Side-chain swaps in a minibinder for a ParB/Sulfiredoxin domain-containing protein

The target is a ParB/Sulfiredoxin domain-containing protein from Pseudomonadota.

Target sequence: MLRTFPVHFVLVKQIHPHECHYPHHAAALADTILREQLWRMPIALERTSLAVMDGHHRLQAACQIRLKYVPCLLLDYDYVQVDATRRNYPVNPHEIVRRARAGDLYPPKTTRHRFPSPLPICNISVPLLQDQAISQSSPVPPRSLNRYLASMMDAANVRCTVLNRERTPFSPEYGKAP

Starting binder: MTEKERKIKIIEDYFYFLAIIEKVFIGEMKALYKFYKEHRELMSKKEYLENAKKNKDIFEKGKKDLFEEYAALL

Modelled complex:
């Protein structure tokens, strides 16, 4: 079950797309994230290369918002199947990682990843993903800081609770192009 | 590392993490206010103020706990 996987905050600059995105969809996602002040779903990455498996439009939205980090799952292709959705493109894990590392992007909607379960909801507060403008050398975080950040993350759940009061039970798949 | 150098590093680390606590608090207060402005039909002014106070209480406790943790090392 993917919900037992830890969510990692990964530097946006270290993440490698393998596929082009639709700009207007990314802009709509950026607007939603800013209005909610929540990042709802992690981006799925190949754990070694940090190649995107799912979340190309969320990655672009993070760039538009100028986030430093995004929440991610770090996965292995042993757990994830991928197929081509366009003719005449080789799509397999090796080729995806090669393209991601090289910046040799597929056209949009070339790959489709299938996960063993739905990606978990993480509801990370947007301020926790922003640049804290702190010194270059980072000391080891004390226990009190970790408790504080956990408490702030918990408090941010009020925004998710409030949003759930809407009568809109349907939510389009977050971060996926139609 | 001398005892003086060790104590100076403890003080530097304390202020480093204090700055993080403050920046996170400011960000969370701004996020809550932006959210409230955009969702006034769902979150009342009373609920907004209650959550602002909750964030402030978390912030004050975070500062107190950080100080105590580092003071114990001196």
């Amino acid at each position: 079950m993917l919900r037992t996987f830890p969510v990692h905050f990964v530097l946006v600059k270290q993440i490698h797309p393998h596929e082009c995105h639709y700009p207007h969809h990314a802009a709509a996602l950026a607007d939603t994230i800013l209005r909610e002040q929540l990042w709802r779903m992690p981006i799925a990455l190949e754990r070694t290369s940090l190649a995107v498996m799912d979340g190309h439009h969320r990655l672009q939205a993070a760039c538009q918002i100028r986030l430093k980090y995004v929440p991610c799952l770090l996965l292995d292709y042993d757990y994830v199947q991928v197929d081509a959705t366009r003719r005449n493109y080789p799509v397999n894990p090796h080729e995806i990682v090669r393209r991601a590392r090289a910046g040799d992007l597929y056209p949009p909607k070339t790959t489709r990843h299938r996960f063993p379960s739905p990606l978990p909801i993480c509801n990370i507060s947007v301020p926790l993903l922003q640049d804290q403008a702190i010194s270059q050398s980072s000391p080891v975080p004390p226990r009190s800081l970790n408790r504080y950040l956990a408490s702030m993350m918990d408090a941010a759940n009020v925004r998710c609770t409030v949003l759930n009061r809407e009568r809109t039970p349907f939510s389009p798949e977050y971060g996926k192009a139609p | 590392m001398t005892e003086k150098e060790r104590k100076i590093k403890i003080i530097e680390d304390y202020f480093y993490f204090l700055a993080i606590i403050e920046k996170v608090f400011i960000g969370e207060m701004k996020a809550l206010y932006k959210f409230y402005k955009e969702h006034r039909e769902l979150m009342s002014k009373k609920e907004y103020l209650e959550n602002a106070k909750k964030n402030k209480d978390i912030f004050e406790k975070g500062k107190k706990d950080l100080f105590e943790e580092y003071a114990a090392l001196l």

Every structure and binding outcome here is predicted by computer; none has been measured.

What happens with His39→Ser, in the loop between the binder's helices?

Prediction: The candidate ranks about the same, so the starting binder remains the working design. Histidine rests against target Leu163, whereas the smaller serine only grazes target Arg35. The Leu163 contact appears dispensable.

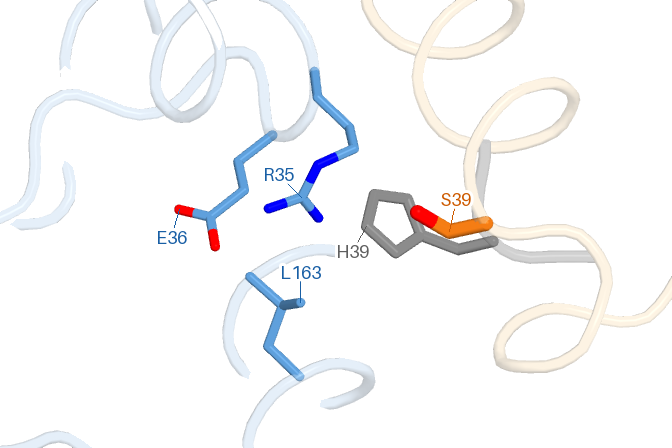
His39→Ser, with the old side chain in gray, the new one in orange, and target Arg35, Glu36 and Leu163 in blue. Only one of the repeated predictions is pictured each time, with dashes for its possible hydrogen bonds; only those that persist from model to model count as bonds in the text.

How about Leu32→Glu in the first helix together with Glu69→Arg in the second?

Prediction: The pair ranks far worse and is dropped. Leu32 hardly meets target Arg159, but Glu69 lies against target Pro142 and hydrogen-bonds to Ser144 and the backbone of Arg143 and Ser144. A target helix starts there, and such sites generally suit a negative charge better than a positive one. The candidate has no reliable pose, however, and neither swap can be blamed alone.

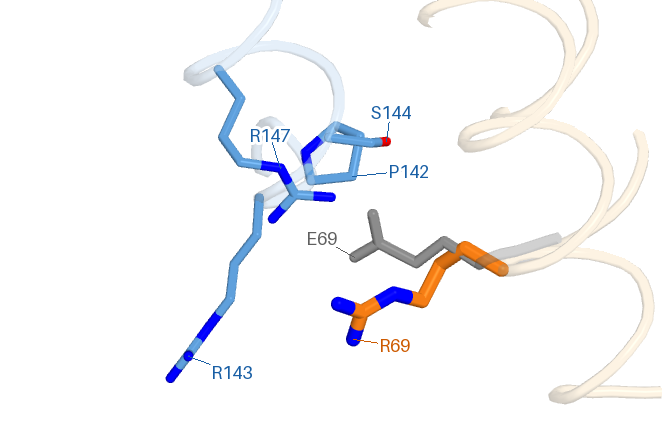
Glu69→Arg laid onto the earlier pose, with target Pro142, Arg143, Ser144 and Arg147.

What does Asn51→Ser do in the second helix?

Prediction: It comes out ahead and becomes the working design. Asparagine sits against target Val158, which serine scarcely reaches. Binder Met43 also leaves Val158, and binder Lys23 leaves target Gln132. These losses do not explain the gain.

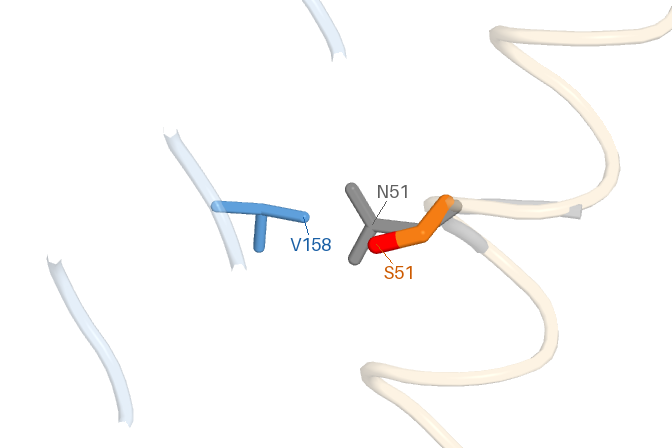
Asn51→Ser with target Val158.

Suppose Phe17→Tyr adds a hydroxyl in the first helix. What follows?

Prediction: The ranking hardly moves, and Phe17 stays. Phenylalanine covers the target stretch from Pro139 to Pro142, plus Leu145; tyrosine retains only Pro142 and Leu145. Binder Asp13 and Tyr16 lose contacts too, though binder Ile20 now meets target Ala133, perhaps compensating in part.

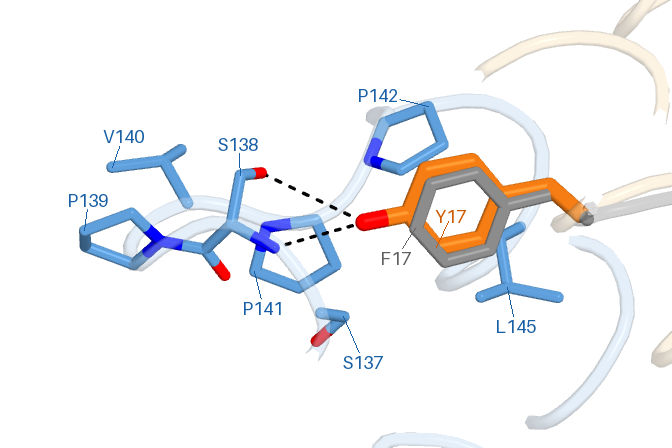
Phe17→Tyr with target Ser137 through Pro142 and Leu145.

Does side-chain branching matter in Ile21→Leu, one turn along?

Prediction: The two finish about level, so Ile21 remains. Leucine gives up target Leu145 but keeps the packing and backbone hydrogen bond with target Tyr148. That tyrosine loses its bond to the backbone of binder Phe25 and gains contact with binder Phe59, plausibly an even trade.

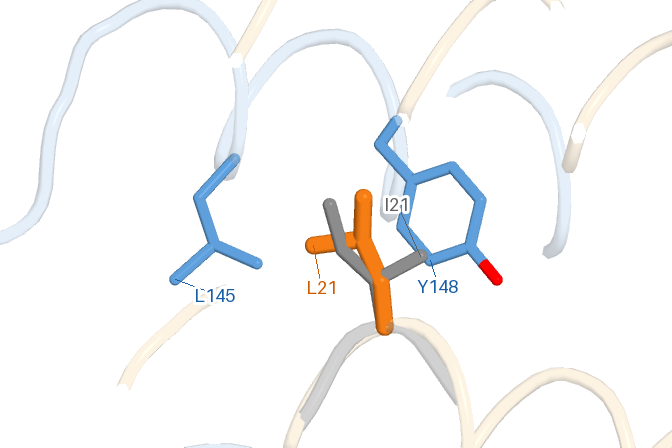
Ile21→Leu with target Leu145 and Tyr148.

What comes of Lys54→Gln, which removes a charge from the second helix?

Prediction: There is little change, and the swap is not kept. Lysine leans on target Ala155, while glutamine just brushes it, suggesting that loosening this contact costs little.

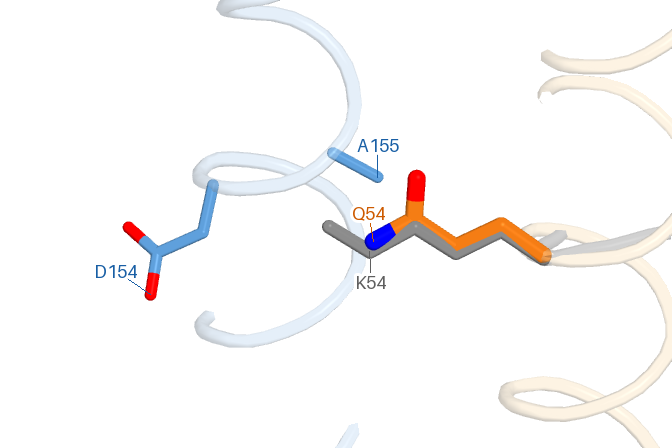
Lys54→Gln with target Asp154 and Ala155.

Back in the loop, how does His39→Arg fare?

Prediction: It ranks worse, and histidine stays. Arginine exchanges packing against target Leu163 for a salt bridge to target Glu166. But binder Glu41 now sits near that same negative charge, binder Tyr16 loses its hydrogen bond to target Ser138, and binder Leu66 leaves target Pro142. Together these may outweigh the bridge.

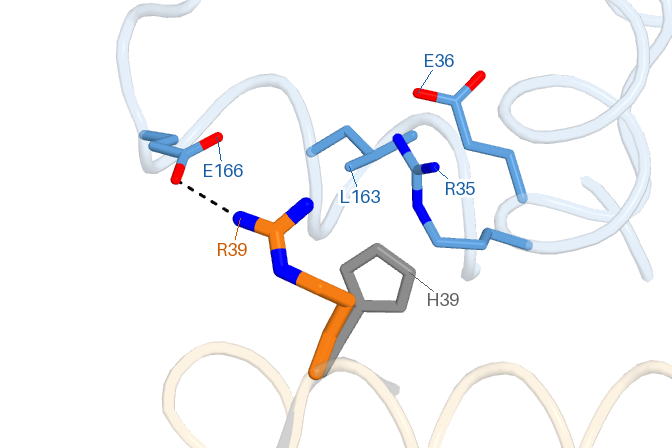
His39→Arg with target Arg35, Glu36, Leu163 and Glu166.

What if the loop takes on a negative charge through Leu42→Glu?

Prediction: The result is roughly a tie, leaving the working design unchanged. Leucine nestles against target Val162, Arg165 and Glu166. Glutamate packs only against Glu166, placing like charges together, but preserves the backbone hydrogen bond to Arg165. The side chain seems to matter little here.

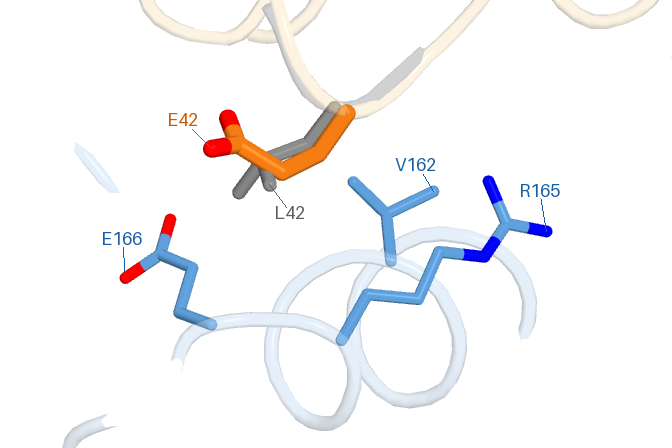
Leu42→Glu with target Val162, Arg165 and Glu166.

And if Leu42→Glu comes with Tyr16→Ser in the first helix?

Prediction: This also ranks about the same, and neither swap is carried forward. Tyr16 hydrogen-bonds to target Ser138 and the Ala133 backbone and touches Pro139; serine finds no lasting partner. Glu42 again holds the backbone bond to target Arg165. Even a well-connected residue like Tyr16 can apparently be spared.

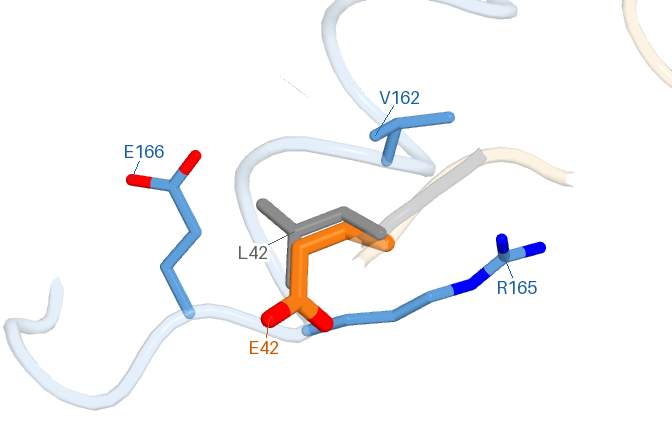
Leu42→Glu in the paired candidate, with target Val162, Arg165 and Glu166.

What does a hydroxyl do late in the first helix, with Phe35→Tyr?

Prediction: The candidate ranks better and takes over as the working design. Phenylalanine lies among target Glu36, Arg159, Val162 and Leu163; tyrosine instead meets target Ile121 and Asn123, and the binder shifts its pose. Binder Ile20 gains target Gln132, and binder Lys23 and Val24 gain target Pro127, while binder Tyr16 and Glu28 shed contacts. The more polar ring may favor this new seating, spreading its effect along the helix.

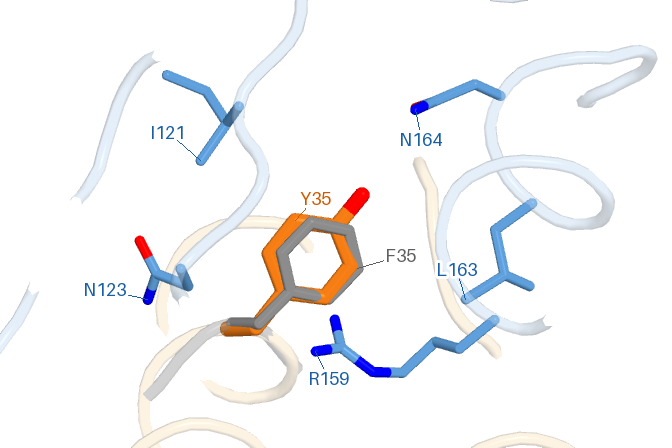
Phe35→Tyr, with the old binder laid onto the new pose, and target Ile121, Asn123, Arg159 and Leu163.

From this pose, where does Tyr16→Arg in the first helix land?

Prediction: It lands about even and is set aside. Tyrosine now only skims target Gln132, whereas arginine hydrogen-bonds to target Ser135 and Ser137; binder Asp13 meanwhile loses target Pro139. Bonds to a loop may add little when water can serve the same groups.

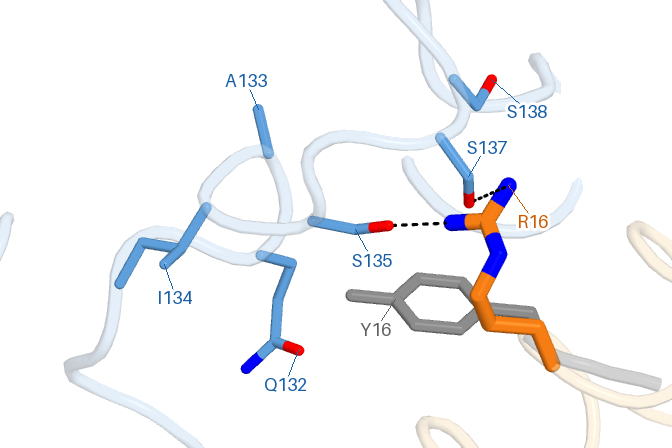
Tyr16→Arg with target Gln132, Ser135, Ser137 and Ser138.

How does the binder's loop respond to a shorter side chain, Leu42→Val?

Prediction: Its standing is essentially unchanged, so leucine stays. In this pose Leu42 makes a backbone hydrogen bond to target Arg167, and valine packs against that residue instead. The position again looks tolerant.

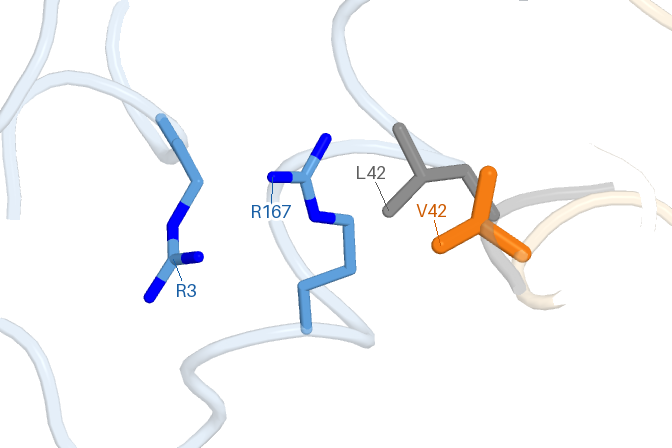
Leu42→Val with target Arg3 and Arg167.

What about a larger hydrophobic group midway along the first helix, Val24→Phe?

Prediction: The candidate comes out far behind and is discarded. Valine fits among target Pro127, Leu128, Tyr148 and Leu149. Phenylalanine loses Pro127 and adds target Ile124 and Met152, but binder Ile20, Phe25 and His39 part from target Gln132, Met152 and Ile121, respectively. The ring is probably too bulky for the site, reaching more neighbors while disturbing the fit elsewhere.

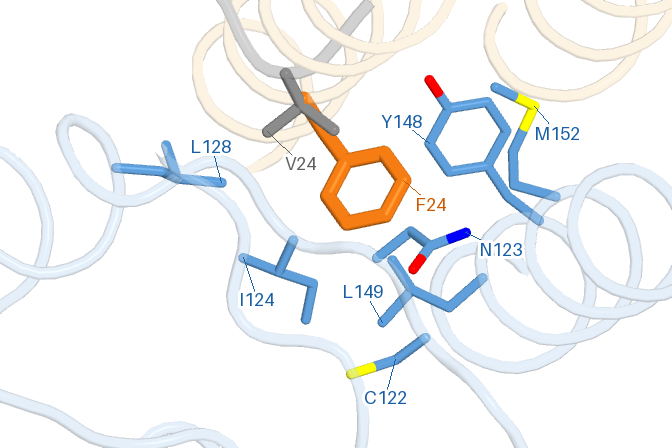
Val24→Phe with target Ile124, Leu128, Tyr148, Leu149 and Met152.

What results from Lys34→Ile in the first helix alongside Lys54→Arg in the second?

Prediction: Together they rank better, and both enter the working design. Lys34 touches target Leu38 but holds its positive charge near target Arg40; isoleucine keeps the hydrophobic contact without the charge. Arg54 rests on target Ala155 as lysine does. Relief of repulsion is a plausible reason, although neither swap is tested alone.

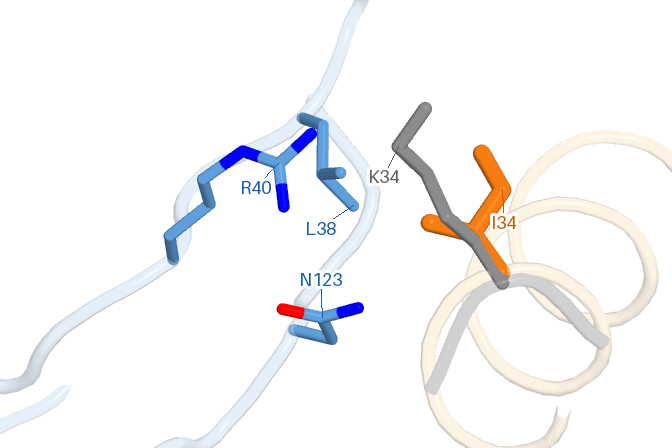
Lys34→Ile with target Leu38, Arg40 and Asn123.

With Ile34 now next door, what is the effect of Tyr35→Phe?

Prediction: It comes out behind, so Tyr35 stays. The ring leaves target Ile121 and Asn123 and returns to Glu36, Arg159, Val162 and Leu163. The pose shifts again, undoing the contacts that binder Ile20, Lys23 and Val24 gain with tyrosine. This reversal supports the idea that the hydroxyl selects the seating.

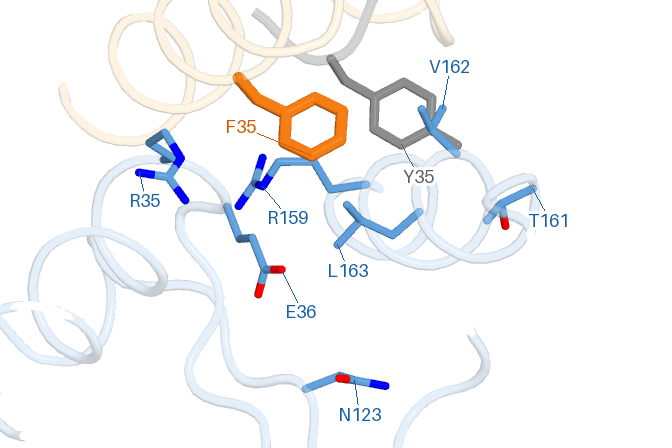
Tyr35→Phe with target Glu36, Asn123, Arg159, Val162 and Leu163.

The best design overall carries Lys34→Ile, Phe35→Tyr, Asn51→Ser and Lys54→Arg. It comes out far ahead of the starting binder in the prediction, with a confidently modelled interface.

Final binder: MTEKERKIKIIEDYFYFLAIIEKVFIGEMKALYIYYKEHRELMSKKEYLESAKRNKDIFEKGKKDLFEEYAALL

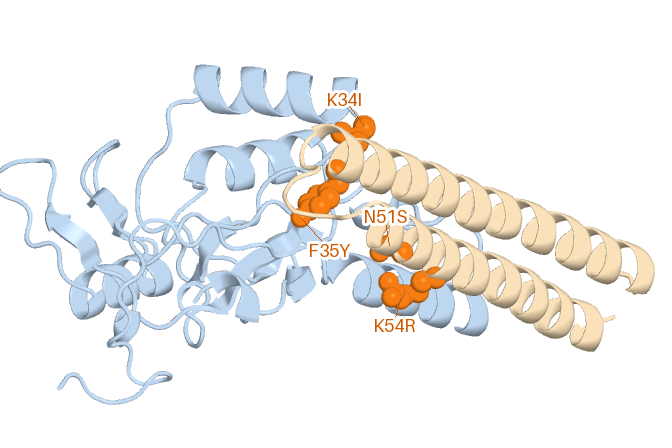
The final complex, with the target in pale blue, the binder in pale orange, and side chains that differ from the start as orange spheres.

So what does this target want from a binder? The predictions favor a hydrophobic face in which binder Ile21, Val24, Phe25 and Ile58 gather around target Tyr148 and its helical neighbors, while binder Phe17 covers the proline-rich stretch from target Pro139 to Pro142. Position 24 appears to need a compact side chain, whereas position 21 accepts leucine and position 17 tyrosine.

Acidic groups flank that face: binder Glu28 pairs with target Ser125 and Arg159, binder Glu38 with target Arg40, and binder Glu69 with the target helix beginning at Arg143, though none is tested singly. The predictions also prefer tyrosine at binder position 35, against target Ile121 and Asn123, serine at 51, and the combination of nonpolar Ile34 with Arg54. Binder positions 16 and 42 tolerate varied chemistry.

They disfavor phenylalanine at 24 or 35, arginine at 39 in the earlier pose, and Glu32 combined with Arg69. An added salt bridge or hydrogen bond does not by itself improve predicted binding, so judge each swap by how the whole binder sits afterward.